# A minibinder against a Nitrospirota ferritin/DPS domain protein

Target sequence: MKNKEIIDLLNQDLTGEIEAILIYMRNSFVTSQCKPSRTMEEIAKDEMRHAEKLSEMIVDLGGVPSMLHKELDFGQRGVKGYLKKLVSLEKGAIAMYKDHIEKIPDKKIRKLLTHILHEEEEHLEEFTELLKQM

Starting binder sequence: MSESEEFLEEFKKILKALEKVAEEMKKIREKGGGNPSEKSLERAEKLFKKLEKLFSRVQKRVEKK

Here is the predicted structure of the unmutated complex.
Amino acid sequence: MKNKEIIDLLNQDLTGEIEAILIYMRNSFVTSQCKPSRTMEEIAKDEMRHAEKLSEMIVDLGGVPSMLHKELDFGQRGVKGYLKKLVSLEKGAIAMYKDHIEKIPDKKIRKLLTHILHEEEEHLEEFTELLKQM
Amino acid sequence: MSESEEFLEEFKKILKALEKVAEEMKKIREKGGGNPSEKSLERAEKLFKKLEKLFSRVQKRVEKK
């Protein structure tokens, strides 16, 4: 697999992380219930770290970090709708990282993506648990 | 410095600023939920717009090449 192909996959990952940051932060701001709002905000900070690490890796490979322009979907109004959206985003991220880990042969890159995948699996559990408590 | 390094520096600054907005919101909620949320939302929206502009500039340069 050529560096250009790896950079494309990492930029897809970065695009997903930027989307998550924006949606999680905004939904946190408009959610009045303390525990869901705090959880969204803290997980958004994890996504910021992921975006930073992915951008660093892309630059190290000689690529330029990028994201696709698309309209954000915050989910149905209300904390339950927001949590359903966030669960959906985490499931999509998990599937995407698993696919990229299988395709990318570089061990250093696979280690980073595996660490991120583990954190996304934790995020899914947290949002799913909150949703069950609704 | 290179275009990629300049992007990374600006990107990190915007992410750090977003993190500070998140910490400010956390402190407000810990004190019992008082609200300057409209001002905090305004700051967050401006930072999100800066991110969009940053990525748009990079994409335009790639498209020119």
């Amino acid at each position: 697999m050529k560096n250009k192909e790896i950079i494309d996959l990492l930029n897809q990952d970065l695009t997903g992380e930027i989307e998550a940051i924006l949606i999680y932060m905004r939904n946190s701001f408009v959610t009045s219930q303390c525990k869901p709002s705090r959880t969204m905000e803290e997980i958004a900070k994890d996504e910021m770290r992921h975006a930073e690490k992915l951008s660093e890796m892309i630059v190290d490979l000689g690529g330029v970090p990028s994201m696709l322009h698309k309209e954000l979907d915050f989910g149905q109004r209300g904390v339950k709708g927001y949590l359903k959206k966030l669960v959906s985003l985490e499931k999509g991220a998990i599937a995407m990282y698993k696919d990229h880990i299988e395709k990318i042969p570089d061990k250093k890159i696979r280690k980073l993506l595996t660490h991120i995948l583990h954190e996304e699996e934790e995020h899914l559990e947290e949002f799913t648990e909150l949703l069950k408590q609704m | 410095m290179s275009e990629s390094e300049e992007f990374l520096e600006e990107f990190k600054k915007i992410l750090k600023a977003l993190e500070k907005v998140a910490e400010e919101m956390k402190k407000i909620r810990e004190k019992g939920g008082g609200n300057p949320s409209e001002k905090s939302l305004e700051r967050a929206e401006k930072l999100f717009k800066k991110l969009e502009k940053l990525f748009s500039r990079v994409q335009k340069r790639v498209e020119k090449k």

The site on this ferritin/DPS domain-containing protein combines helical surface, from target L14 to V59, with loops around target T31 and from G62 to F74. The 65-residue binder has two helices joined by a loop. All structures and changes in binding here are computed, not measured. Each variant is compared with the parent, the best design so far. Residues belong to the binder unless marked as the target's.

## The helix ends

Where does V62I land relative to the parent? On par in predicted binding, so it is not kept. Neither valine nor isoleucine holds a contact from this position late in the second helix, although nearby V58 loses touch with target V64.

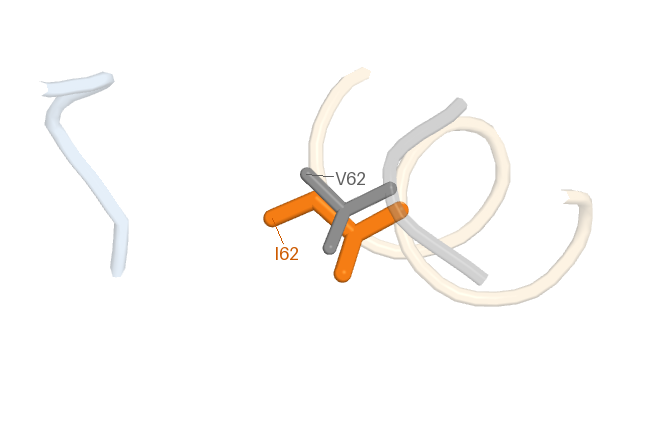
V62I has no target residue close enough to draw; in the close-ups, old side chains are gray, new ones orange and target residues blue. Each close-up shows one of several predicted models, with close polar atoms joined by dashes; the discussion ignores those that don't recur across predictions.

Should we expect R29S to leave binding intact or change it? The prediction is a change for the worse. Near the end of the first helix, arginine hydrogen-bonds to the backbone of target S28 and to target S37, which it also lies against. Serine seems too short to reach them, and a new contact between K26 and target R38 does not compensate.

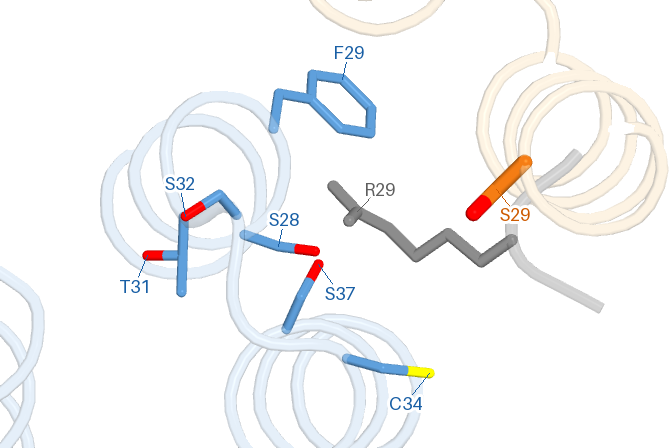
R29S is shown with target S28, F29, T31 and S37.

Does R29A strengthen, weaken or preserve binding? It weakens it greatly, by this estimate, and the binder can no longer be placed with confidence. Alanine has neither arginine's reach nor a side-chain hydrogen-bond donor. Both replacements suggest that this spot needs a long, polar side chain.

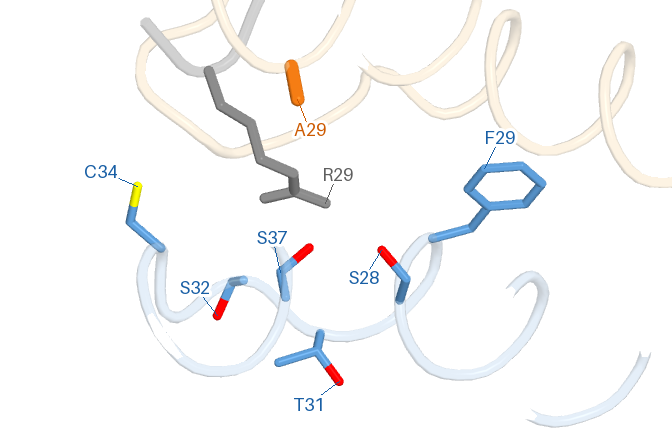
R29A, laid onto the parent's pose, is shown with target S28, F29, T31 and S37.

## Along the first helix

How does F7E/L15F rate for affinity: positive, negative or null? Strongly negative in the prediction, with no reliable pose. In the parent, F7 rests on target P65 and L15 on target M48 and E52. A charge against proline could be costly, as could a bulky ring in leucine's space, but the effects cannot be separated.

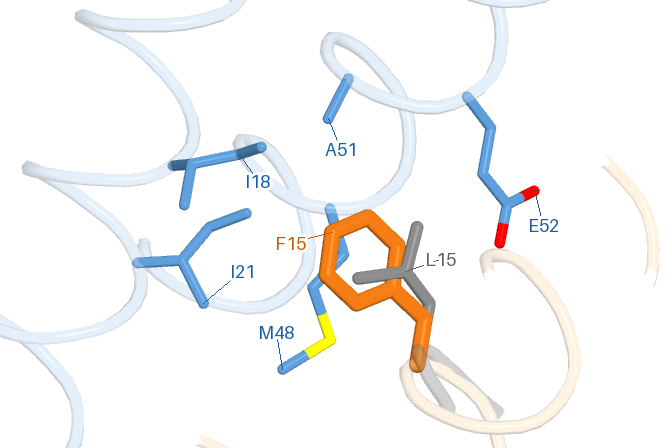
L15F is shown with target I18, I21, M48, A51 and E52.

Is A22L an improvement over the parent? Yes, predicted binding improves, and this variant becomes the parent. Alanine touches target M25 and E41; leucine keeps both and reaches target K45, while L8 gains target V59. The larger side chain probably fills spare room between the methionine and the carbon stems of the charged residues.

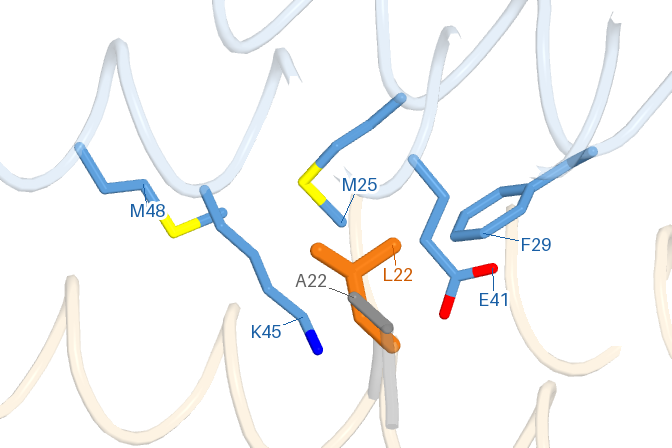
A22L is shown with target M25, F29, E41, K45 and M48.

Where does S4L/M25V land relative to the parent? Far above it in predicted binding, and both replacements are carried forward. Serine at the start of the helix touches target V59, and leucine adds target V64, a good nonpolar match. V25 sits against target F29 as methionine did. The new contact points toward L4, but neither replacement is tried alone.

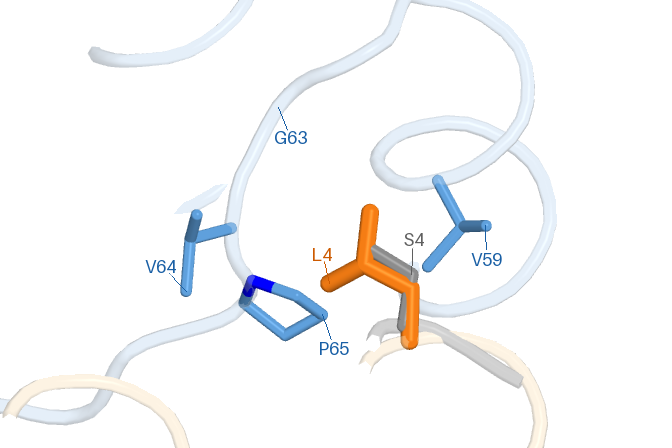
S4L is shown with target V59, G63, V64 and P65.

Should we expect L4P to preserve binding or change it? It changes it for the worse, as modelled. Proline keeps target V59 but loses target V64. Its compact ring likely covers less of this hydrophobic patch, which supports a role for leucine's reach.

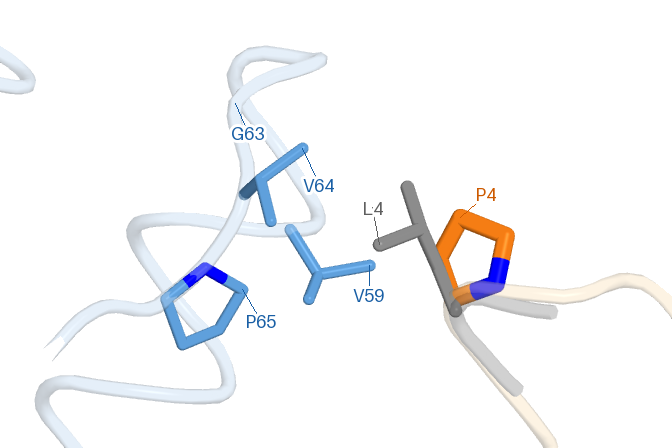
L4P is shown with target V59, G63, V64 and P65.

Does K26H strengthen, weaken or preserve binding? It preserves it, by this estimate, and the parent stays. Lysine only grazes target E41 and E42, whereas histidine leans on target R38. Trading contacts along this charged rim appears to matter little.

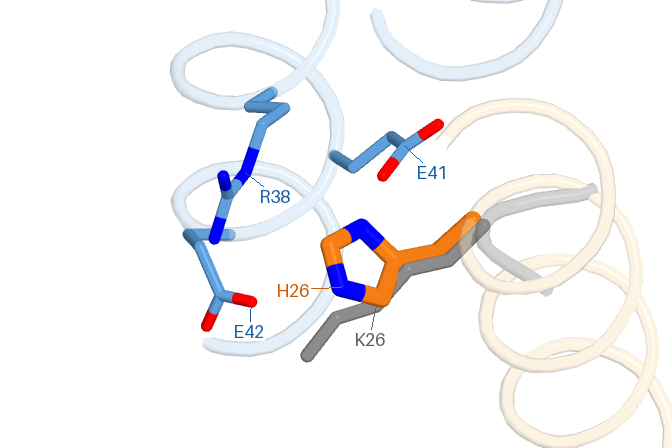
K26H is shown with target R38, E41 and E42.

## Across both helices

How does F7M/L41I rate for affinity? Negative, according to the prediction. M7 keeps the contact with target P65. Early in the second helix, leucine touches target R26 and F29, but isoleucine, which branches closer to the backbone, keeps only F29.

Elsewhere, E52 gains a hydrogen bond to target H69, but R29 loses one to the backbone of target F29, L4 leaves target V59 and F55 leaves target L14. The fit may shift overall, and neither replacement can be blamed alone.

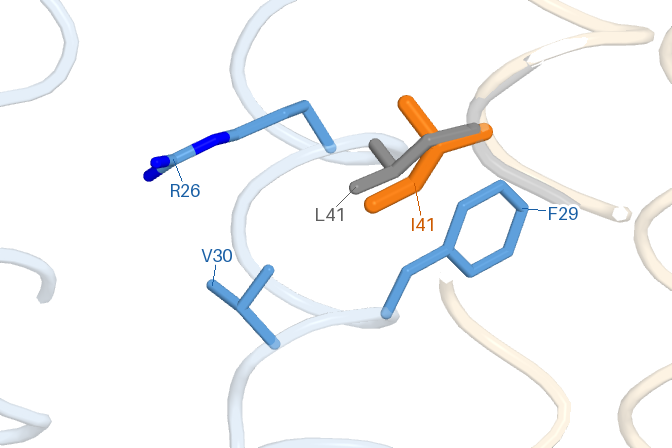
L41I is shown with target R26, F29 and V30.

Is L4P/K26R an improvement over the parent? No, it is a predicted step backward. Proline again gives up target V64. Arginine lies against target R38 and E41, bringing its positive charge near target R38 and K45. Repulsion is possible, but L4P alone already produces a decline, so K26R need not be harmful.

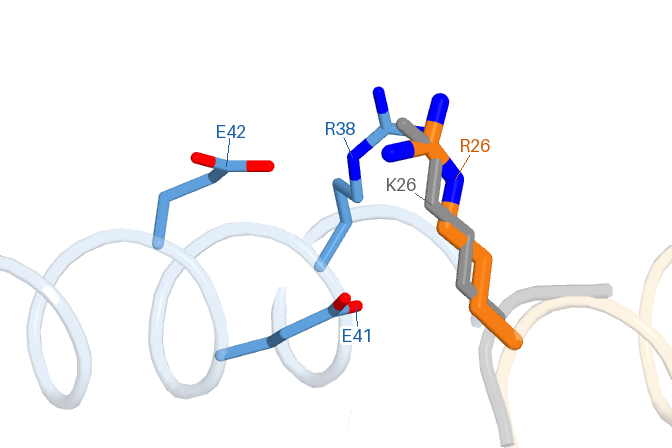
K26R is shown with target R38, E41 and E42.

Where does E10I/F55L land relative to the parent? Far below it in predicted binding. Position 10 holds no contact before or after. In the second helix, F55 spans target L14, I18, P65, S66 and M67, while leucine keeps only the loop residues among them. L4, E19 and R29 also lose contacts. Losing the ring that bridges the target's helix and loop is a plausible cause, though it is not isolated.

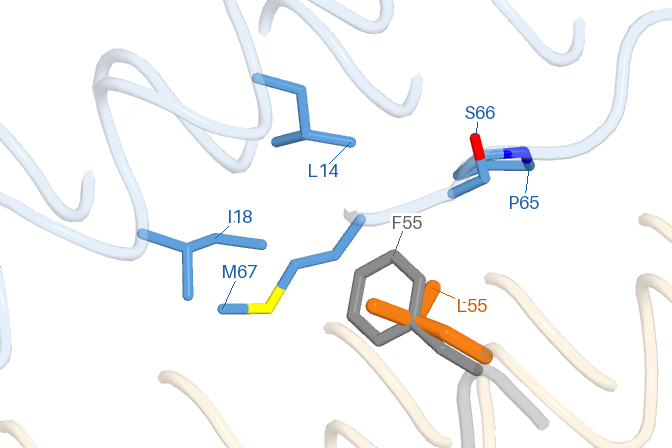
F55L is shown with target L14, I18, P65, S66 and M67.

Should we expect L22A/F48L to leave binding intact or change it? Expect a large change for the worse. In this parent, L22 contacts target M25, F29, E41, K45 and M48; alanine retains only E41. F48 covers target I21 and L22, and leucine loses I21. Shrinking both side chains probably leaves gaps in the middle of the interface, consistent with the earlier gain from A22L.

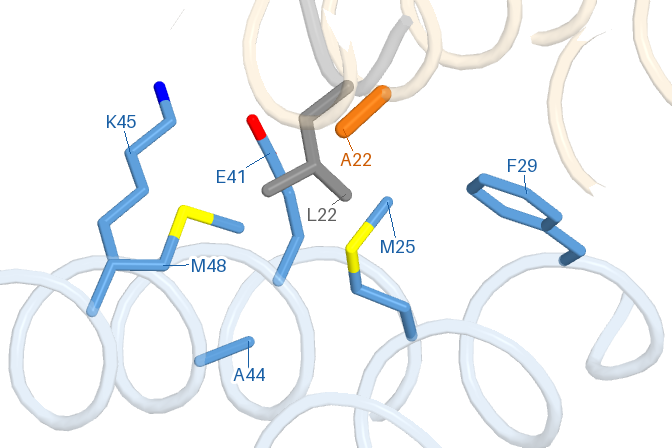
L22A is shown with target M25, F29, E41, K45 and M48.

Does E19K strengthen, weaken or preserve binding? It preserves it, by this estimate, and is not kept. Glutamate lies against target K45, while lysine turns to target M48. Since reversing the charge makes little difference, attraction to target K45 seems unimportant here.

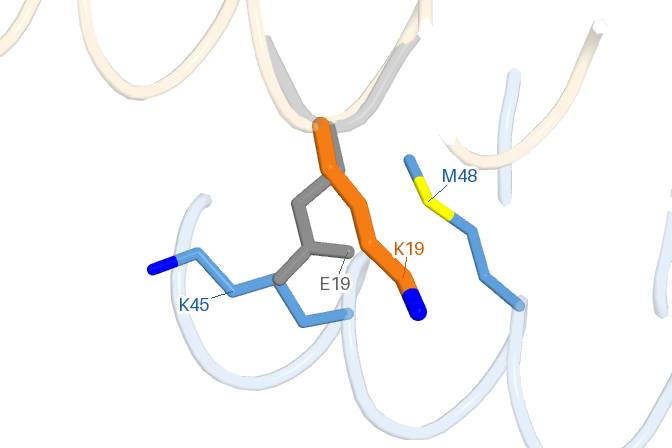
E19K is shown with target K45 and M48.

How does L41I/F55L rate for affinity? Strongly negative, as computed. I41 loses target R26 and only brushes target F29, and L55 retains just target M67. Along the first helix, L4, F7 and L15 lose target V59, P65 and M48, respectively. Both variants containing F55L fall sharply, which suggests that the aromatic ring matters, although L41I may contribute.

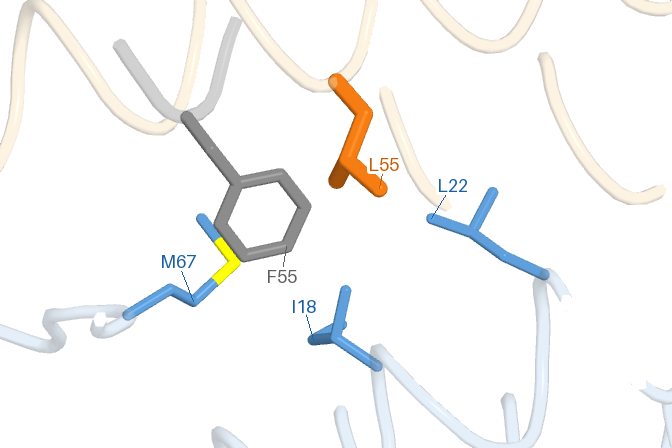
F55L is shown with target I18, L22 and M67, with the parent laid onto the new pose.

Is E19L/L51H an improvement over the parent? Yes, predicted binding improves, and the pair enters the parent. Position 19 trades target K45 for target M48, a natural nonpolar partner for leucine. L51 only skims target I18, and histidine makes no lasting contact.

Elsewhere, F11 gains target L14 and M67, and L4 moves from target V59 to G62. F7 leaves target P65, and R29 loses its hydrogen bond to the backbone of target S28. Leucine may suit the methionine better than lysine does, but L51H or this wider resettling could also explain the gain.

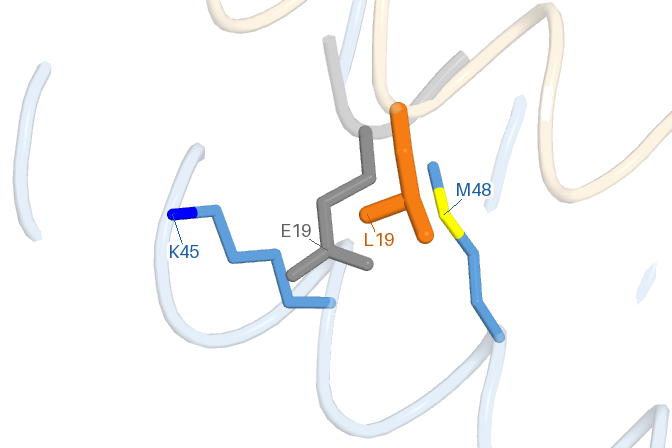
E19L is shown with target K45 and M48.

## The connecting loop and the target's flanks

Where does L15Q/N35E land relative to the parent? Far below it in predicted binding, without a trustworthy pose. In the parent, L15 nestles against target M48 and E52, while N35 in the loop only grazes target S32, Q33 and C34. Burying a polar amide in leucine's place could be costly, though the added loop charge may share the blame.

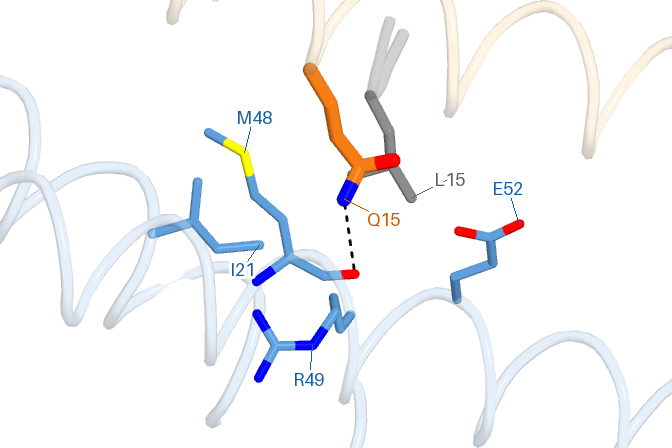
L15Q is shown with target I21, M48, R49 and E52.

Should we expect E52L/Q59E to preserve binding or change it? The prediction is a large change for the worse, so the parent stays. E52 rests on target L72, whereas leucine merely brushes target H69. Q59 lies against target M67 and L68 and hydrogen-bonds to the M67 backbone. Glutamate, which lacks the amide donor, loses that bond and hardly meets M67.

F7 gains target V64, but L41, E45 and F48 lose target S32, V30 and M25, respectively. The second helix seems to loosen, through either replacement or both.

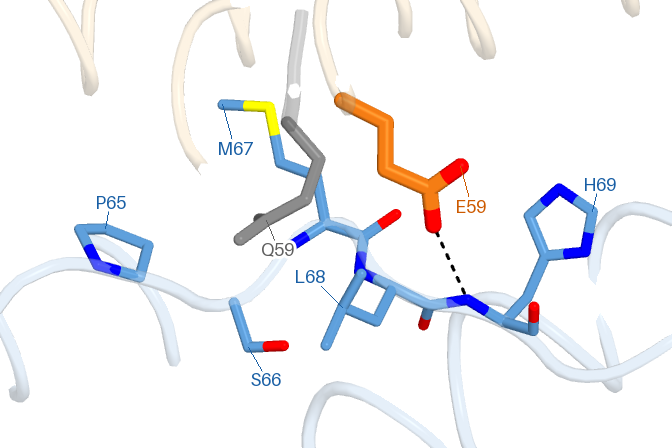
Q59E is shown with target P65, S66, M67, L68 and H69.

## What this target wants

The best design carries S4L/E19L/A22L/M25V/L51H. Its modelled interface is confident, and its predicted binding is far better than that of the starting binder.

Final binder sequence: MSELEEFLEEFKKILKALLKVLEEVKKIREKGGGNPSEKSLERAEKLFKKHEKLFSRVQKRVEKK

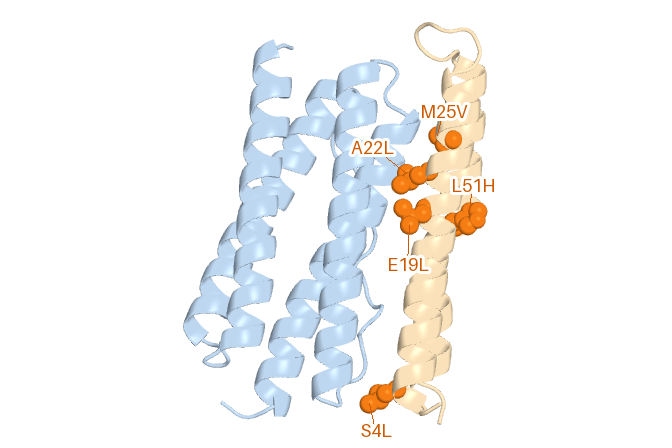
The final complex shows the target in pale blue and the binder in pale orange, with side chains that differ from the start as orange spheres.

The predictions favor a well-filled hydrophobic strip along the first helix. The clearest cases are leucine at position 22, against target M25, F29 and M48, and leucine at position 4, against target V64. L15 and L19 cover target M48, and V25 meets target F29. On the second helix, they favor aromatic F48 near target L22 and M25, aromatic F55 near target I18 and M67, and leucine at position 41. Apart from positions 4 and 22, these preferences rest on paired replacements.

Polar side chains with reach secure the edges. The predictions favor arginine at position 29, bonding to target S37 and nearby backbone, and, less certainly, glutamine at position 59, bonding to the backbone of target M67. Positions 26 and 62 look tolerant of the few replacements tried.

By these predictions, avoid shortening R29, putting proline at position 4 or shrinking L22, and be wary of trimming F48 or F55, or of replacing L15 with a bulky or polar residue.